The target is the mannitol-specific enzyme IIA component, a phosphate carrier in a bacterial sugar-uptake system. The site is a largely helical surface where nonpolar side chains and serines lie between acidic residues. All structures and changes in binding described here come from computation, not measurement.

Target sequence: MKLTNETVLLNQSVATKEEAIRLAGELLVKAGFVSPEYVDAMLEREKLVSTYMGNFLAIPHGTDEAKKHILNSGISLVQVPAGVEFGNGDKPAKVIIGIAGKGDDHLEVLSTVAIAFSEIEVAEQIINASNVDEINAVLEGVEL

Starting design, a 75-residue minibinder: SRREFKRRLRRLARRIQRVPDDSPDKQEIQDLYYQVLALLGNDPEARARRREILEEVERLLDEEEAKERRRRRRR

Co-folded model of the target and the binder:
């Protein structure tokens, strides 16, 4: 999967995780990966168990019922250098990756992103990236 | 061995997706796997905890795959 200027928001400042999730979801809508109903499902999914994965990463995605709103597989990315709280004493999220995985892709997409960010150097490079090409270079280097 | 660990996780994701949607255990397997994804840090406690969870995931998957083999033979 490859990010574009349409699916990335760099250097954002957000007050709440809900704001970050909406931004990530709206990028998925704009790119044609999901219908607008998926964004509300992403917010509902976060309430069940937070999508914060450690190393400054959150991976908001919809509920199982919302899979019907996924048109094509894709990801979005919101870079928040100052961080946004995702909850309960965890370090803030600084990279918010919205995930739409169609059909059998869903768990593999989630896993691939989480595994890539298990290396703190990956997170740090993306937090400090100045453009989409730099982000894509990091992700290609970890076989995303 | 970190490279092999990452390969194991990717193989498990594919195995979980092949569990039938009507299996009563599929949601539990997915939930356990999600817990592992949040425990990929290098500290010894995280490594020990995810090892325990992964053993359970693999045990449940082995059971699901055995059930599926029995179903196919009866057809």
């Amino acid at each position: 999967m490859k990010l574009t200027n349409e699916t990335v928001l760099l250097n954002q400042s957000v007050a709440t995780k809900e704001e970050a999730i909406r931004l990530a979801g709206e990028l998925l809508v704009k790119a044609g990966f999901v219908s607008p109903e998926y964004v509300d499902a992403m917010l509902e999914r976060e309430k069940l168990v937070s999508t914060y994965m450690g190393n400054f990463l959150a991976i908001p995605h919809g509920t199982d019922e919302a899979k019907k709103h996924i048109l094509n597989s894709g990801i979005s990315l919101v870079q928040v250098p100052a961080g946004v709280e995702f909850g309960n004493g965890d370090k803030p999220a600084k990279v918010i990756i919205g995930i739409a995985g169609k059909g059998d892709d869903h768990l593999e997409v989630l896993s691939t992103v989480a595994i890539a960010f298990s290396e703190i150097e990956v997170a740090e490079q993306i937090i400090n990236a100045s453009n989409v090409d730099e982000i894509n270079a990091v992700l290609e280097g970890v076989e995303l | 061995s970190r490279r092999e660990f990452k390969r194991r996780l990717r193989r498990l994701a594919r195995r979980i997706q092949r569990v039938p949607d009507d299996s009563p255990d599929k949601q539990e397997i997915q939930d356990l796997y999600y817990q592992v994804l949040a425990l990929l840090g290098n500290d010894p406690e995280a490594r020990a905890r995810r090892r325990e969870i992964l053993e359970e995931v693999e045990r449940l998957l082995d059971e699901e795959e055995a059930k599926e083999r029995r179903r196919r033979r009866r057809r």

The binder's first helix lays Leu9 against target Ile115, and Ala13 and Ile16 against target Leu107, while Arg2 and Lys6 form salt bridges with target Glu119. Its second helix presents Tyr33 and Leu37 to target Ser111, and the following loop adds Ala38 and Leu40. Each round alters the template, meaning the best design so far, initially this one.

## Round 1

All told, the p.Arg14Lys + p.Gln17Leu + p.Ala38Val variant is predicted to bind about as well as the template, which stays. Lys14 keeps the charge of arginine and its glancing contact with target Glu108. Leu17 still meets target Asp104 and adds Leu107, while Val38, like alanine, rests against target Met53. Largely preserved contacts probably explain the tie.

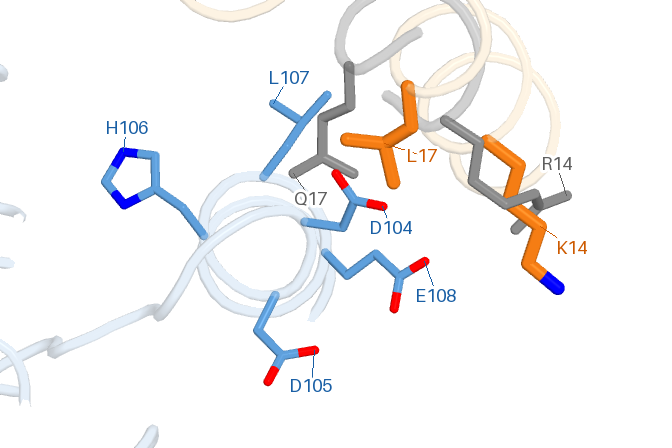
Binder p.Gln17Leu and p.Arg14Lys beside target Asp104 to Glu108, with old side chains gray, new ones orange and target residues blue. The close-ups each come from a single predicted structure, whose polar contacts are dashed; the text goes by what most predictions agree on, which may be fewer bonds.

## Round 2

With p.Leu9Tyr + p.Ala38Ile + p.Leu40Phe, predicted binding is far worse, and the template stands. Tyr9 retains target Ile115, but Ile38 only grazes target Met53. Phe40 meets that methionine instead of leucine's partners, target Ala114, Ile115 and Ser118, and binder Arg2 loses its hydrogen bond to the Ser118 backbone. The added bulk may fit poorly.

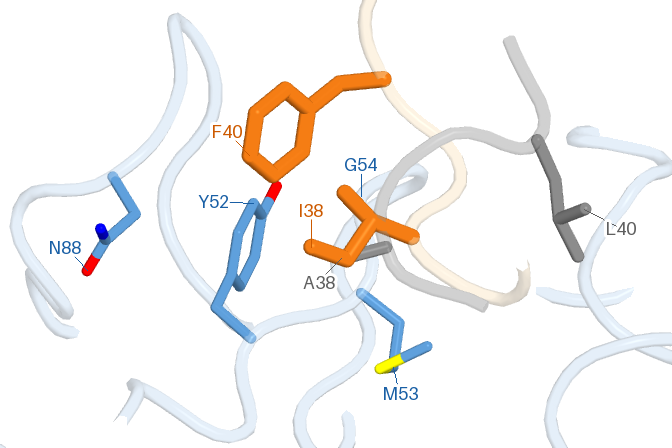
Binder p.Leu40Phe and p.Ala38Ile near target Tyr52 and Met53, with the old binder laid onto the new pose.

## Round 3

Relative to the template, p.Arg10Ala + p.Leu37Phe makes a much poorer predicted binder and is dropped. Ala10 meets target Glu108, where arginine brushed Ile115. Phe37 keeps target Ser111 and Ala114 and adds Met53. However, binder Arg2 loses its hydrogen bonds to target Ser118, binder Lys6 loses its salt bridge, and binder Lys26 nears the like-charged target Lys67. The ring may shift the binder at the expense of its polar contacts.

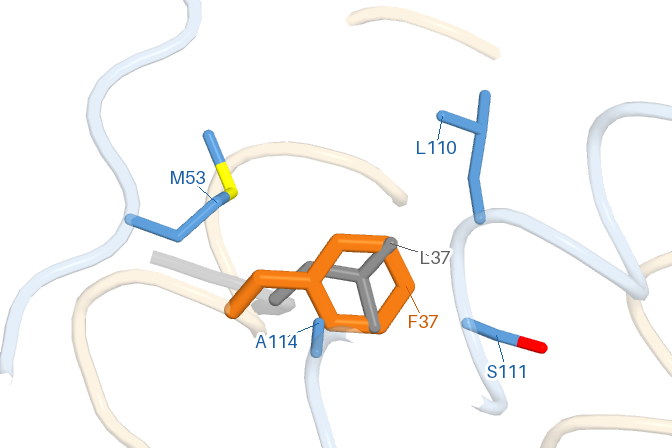
Binder p.Leu37Phe among target Met53, Leu110, Ser111 and Ala114.

## Round 4

The p.Leu37Phe + p.Ala38Trp + p.Leu40Thr variant is expected to bind far more weakly and is set aside. It cannot be placed reliably, so its contacts are unknown. Plausibly, large rings crowd the space beside target Met53 and Ala114, while short, polar threonine covers target Ile115 less well than leucine.

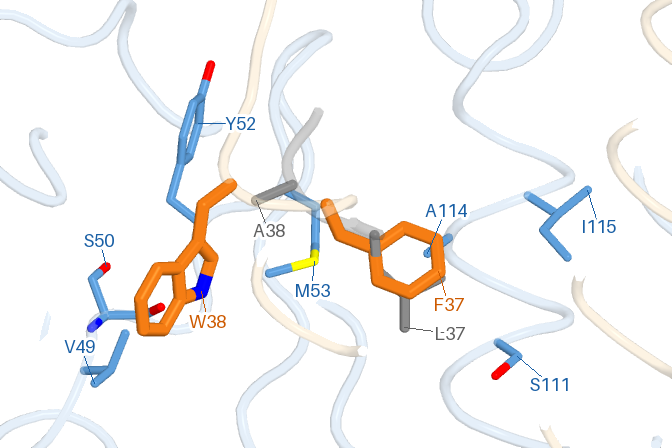
Binder p.Leu37Phe and p.Ala38Trp near target Met53, Ser111 and Ala114, with the variant laid onto the earlier design's pose.

## Round 5

For p.Tyr34Met + p.Ala46Lys, the prediction is roughly equivalent binding, leaving the template unchanged. Tyr34 skims target His61 and Leu110, whereas flexible Met34 settles against target Met53. Position 46, in the binder's third helix, has no lasting target contact in either form. Binder Arg2 no longer lies against target Glu119, perhaps offsetting any gain.

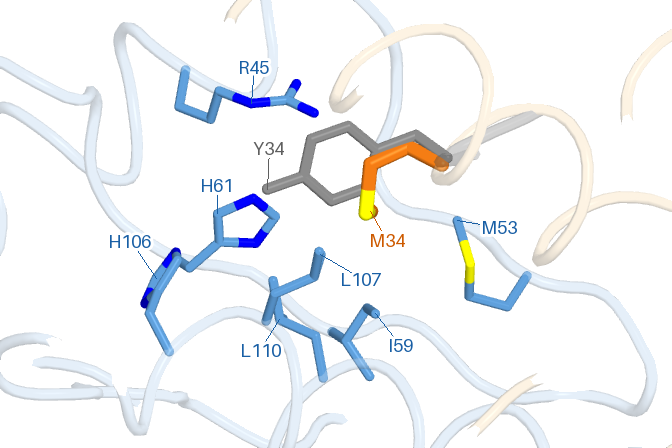
Binder p.Tyr34Met near target Met53, His61 and Leu110.

## Round 6

Compared with the template, p.Gln27Tyr + p.Tyr33Arg + p.Ala38Ser gives a far poorer predicted binder and is not kept. No dependable pose emerges. Gln27 only brushes target Asp64, so the likelier cost is losing Tyr33, which covers target Leu107 and hydrogen-bonds to Ser111. Arginine would bring charge to that leucine, and Ser38 a hydroxyl to target Met53.

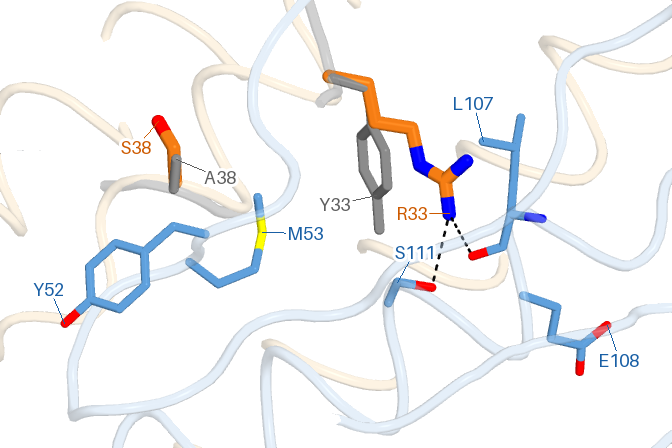
Binder p.Tyr33Arg and p.Ala38Ser near target Met53, Leu107 and Ser111.

## Round 7

Overall, p.Gln17Leu + p.Leu37Val + p.Ala38Gly is predicted to weaken binding greatly and is discarded. Its placement is uncertain. Leu17 appears in the tie of round 1, so suspicion falls on the others: valine has less reach toward target Ser111 and Ala114, and glycine offers target Met53 no side chain.

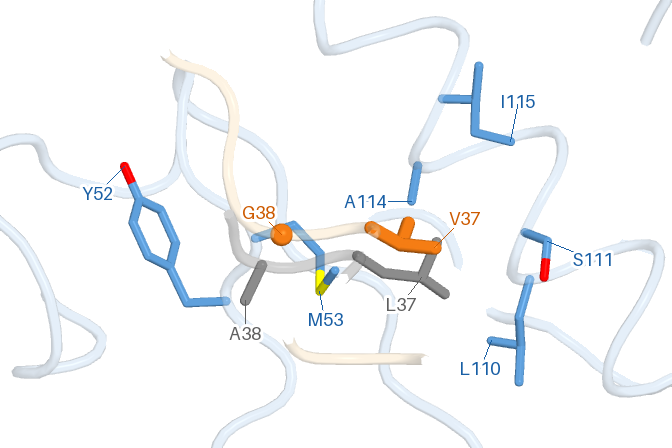
Binder p.Leu37Val and p.Ala38Gly near target Met53, Ser111 and Ala114.

## Round 8

With p.Tyr33Val + p.Leu37Phe + p.Ala38Pro, computed binding is much worse, and the template remains. Val33 keeps target Leu107 but gives up Ser111 and its hydrogen bond. Phe37 spreads onto target Met53, Leu107 and Leu110, and Pro38 preserves the Met53 contact. Binder Arg2 loses its bond to the target Ser118 backbone, and binder Leu40 leaves that serine. The ring's broader contact evidently fails to compensate.

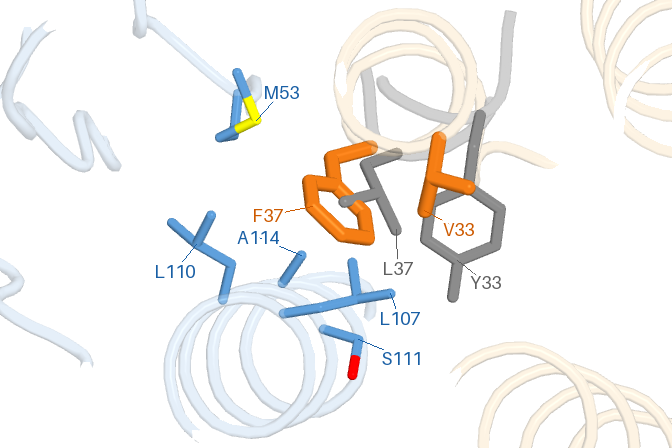
Binder p.Leu37Phe and p.Tyr33Val near target Leu107, Leu110, Ser111 and Ala114.

## Round 9

Against the template, p.Tyr33Ala + p.Ala38Pro yields a far poorer predicted binder and is rejected. Pro38 maintains contact with target Met53, but Ala33 scarcely reaches target Leu107 and cannot hydrogen-bond to Ser111. Binder Leu40 again leaves target Ser118. Removing tyrosine's ring and hydroxyl is the likely cost.

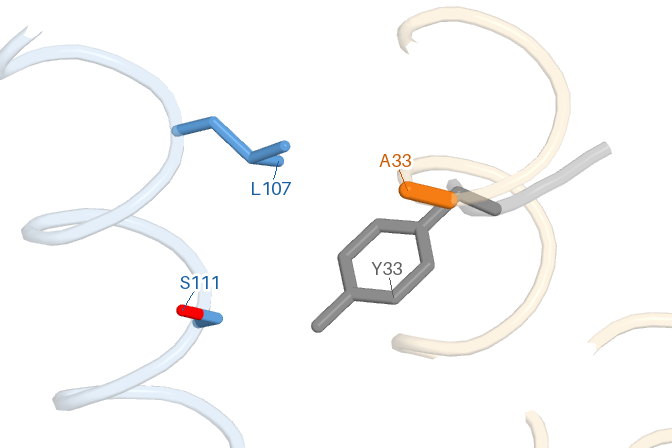
Binder p.Tyr33Ala facing target Leu107 and Ser111.

## Round 10

All told, the p.Gln27Lys + p.Tyr34Met variant is predicted to bind more strongly and becomes the template. Met34 now nestles against target Leu110, which tyrosine only skimmed, and binder Lys6 draws against target Glu119. Lys27 has no persistent contact, though its charge may suit the nearby target Asp64. Since Met34 also appears in the tie of round 5, neither substitution can be credited alone.

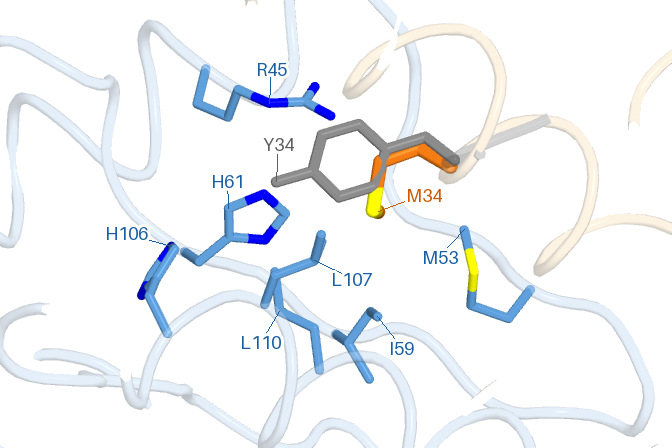
Binder p.Tyr34Met near target His61, Leu107 and Leu110.

## Round 11

For p.Gln17Asp + p.Ala48Arg, predicted binding is about equal to the template's, so neither is adopted. Like glutamine, Asp17 touches target Asp104 and Leu107, and it adds hydrogen bonds to the backbone of target His106, Leu107 and Glu108. A carboxylate suits the exposed amides at a helix start, but neighboring acids may cancel the benefit. Position 48 stays clear of the target.

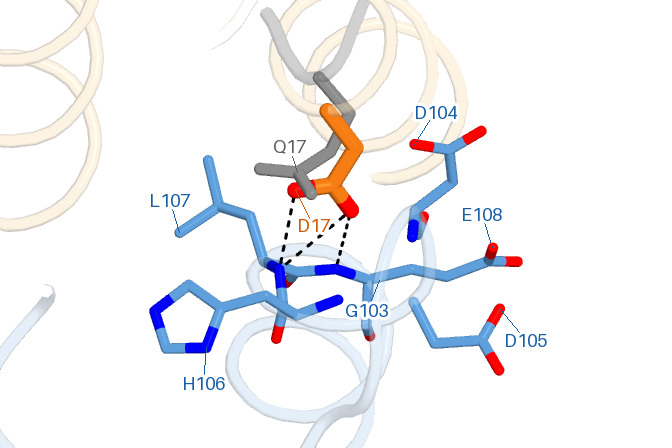
Binder p.Gln17Asp beside target Gly103 to Glu108.

## Round 12

Relative to the template, p.Leu9Glu + p.Leu37Ala makes a much poorer predicted binder and goes no further. Glu9 loses target Ile115, Ala37 loses target Ser111 and Ala114, and the binder adopts a different pose. Trading these leucines for a charge and a methyl group probably removes nonpolar anchors from both helices.

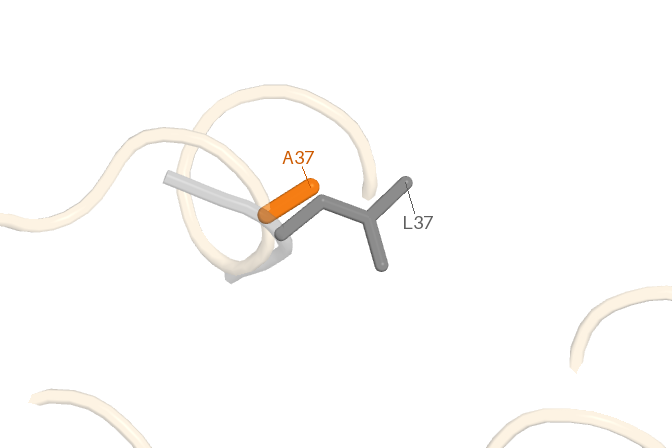
Binder p.Leu37Ala, with the old binder laid onto the new pose and no target residue close enough to draw.

## Round 13

The p.Arg10Leu + p.Ala38Pro + p.Ala48Arg variant is expected to bind more strongly and takes over as the template. Arg10 only skirts target Thr112, Ile115, Val142 and Glu143, whereas Leu10 sits against target Ser111, Ile115 and Leu144. Pro38 keeps target Met53, and Arg48 remains off the interface. Binder Gln17 gains a hydrogen bond to the target Glu108 backbone, binder Tyr33 regains its bond to target Ser111, and binder Met34 reaches target Leu107. Leucine's nonpolar fit is a plausible cause, though not isolated.

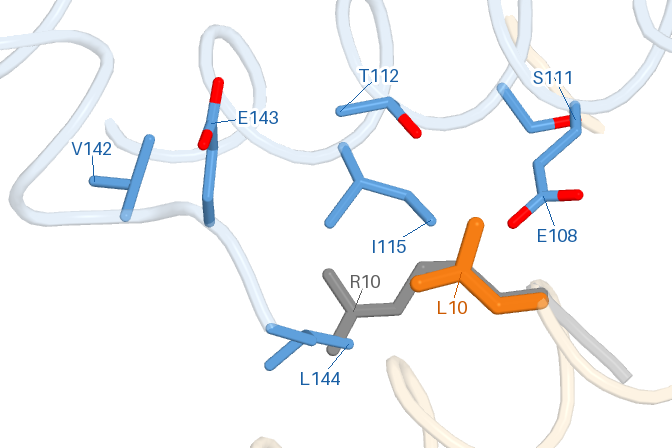
Binder p.Arg10Leu near target Ser111, Ile115 and Leu144.

## Round 14

With p.Leu10Ala + p.Arg14Lys + p.Leu37Tyr, modelled binding is far worse, and the template holds. The variant has no trustworthy pose. Alanine would shorten the reach toward target Ile115 and Leu144, lysine might disturb Arg14's salt bridge with target Glu108, and tyrosine may be too large for leucine's seat on target Leu110, Ser111 and Ala114.

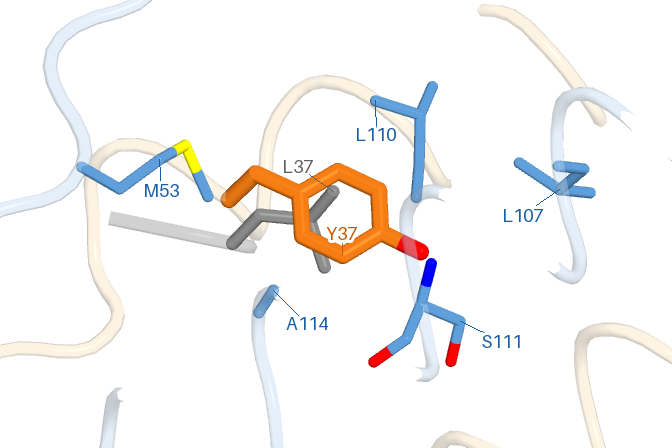
Binder p.Leu37Tyr near target Leu110, Ser111 and Ala114.

## Round 15

Compared with the template, p.Leu10Thr + p.Ile16Val gives a poorer predicted binder and is not retained. Val16 still meets target Leu107, but Thr10 loses target Ser111 and Leu144 and only grazes Glu108 and Ile115. This supports a role for a larger nonpolar side chain at position 10, although the smaller valine may contribute.

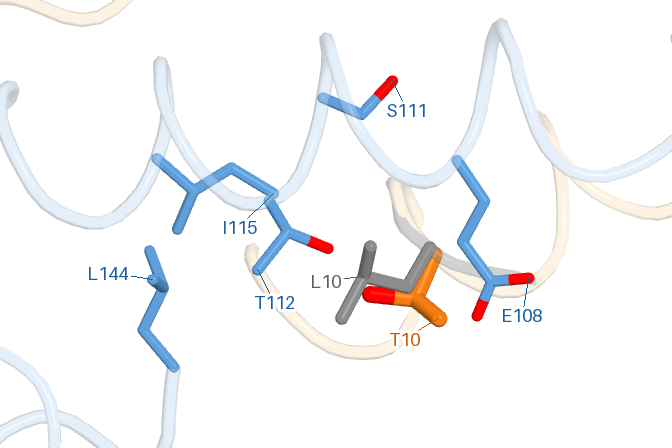
Binder p.Leu10Thr near target Glu108, Ile115 and Leu144.

## Round 16

All told, the p.Met34Phe + p.Leu40Arg variant is predicted to bind far more weakly, so the template stays. Phe34 exchanges target Leu107 and Leu110 for Thr51, Met53 and His61. Arg40 makes no lasting contact, vacating target Ala114, Ile115 and Ser118, a patch seemingly ill suited to charge. Binder Arg2 also loses its hydrogen bonds to target Ser118.

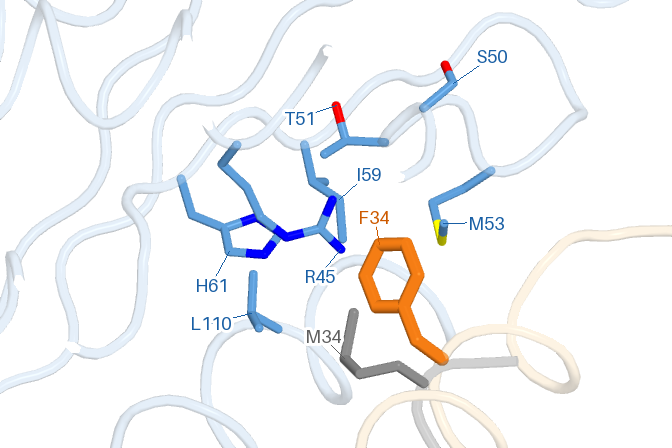
Binder p.Met34Phe near target Thr51, Met53 and His61.

## What the target favors

The best design is that of round 13, carrying p.Arg10Leu + p.Gln27Lys + p.Tyr34Met + p.Ala38Pro + p.Ala48Arg. It has a confidently modelled interface and is predicted to bind better than the starting design.

Final sequence: SRREFKRRLLRLARRIQRVPDDSPDKKEIQDLYMQVLPLLGNDPEARRRRREILEEVERLLDEEEAKERRRRRRR

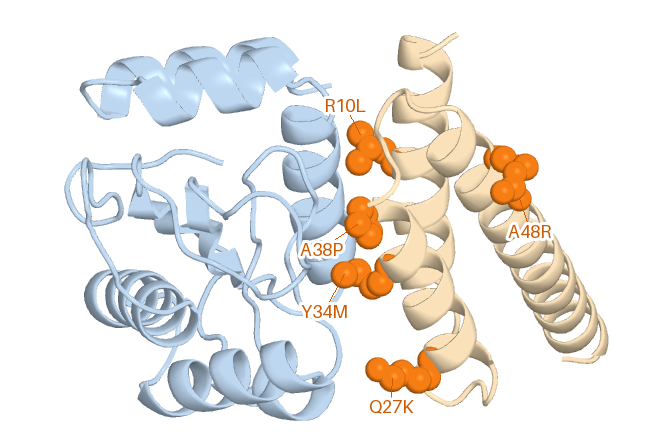
The whole final complex, with the target pale blue, the binder pale orange and side chains that differ from the start as orange spheres.

The predictions favor nonpolar cover of the target helix running from Leu107 to Ser118. Binder leucines 9, 10 and 40 surround target Ile115, Leu37 sits over target Leu110, Ser111 and Ala114, and binder Ala13, Ile16 and Met34 meet target Leu107. Binder Tyr33 supplies both a ring for that leucine and a hydroxyl for target Ser111. Alanine, valine or proline at binder position 38 appears acceptable beside target Met53.

Around this core, the models favor positive charge facing the target's acids: binder Arg2 and Lys6 with Glu119, Arg14 with Glu108 and, in the final model, Lys27 with Asp64. Binder position 17 can hydrogen-bond to the target backbone but seems tolerant.

The predictions argue against replacing binder Tyr33, Leu37 or Leu40, shrinking Leu10, or putting rings or charges at positions 9 and 40. Because every round combines substitutions, these preferences are inferred from recurring patterns.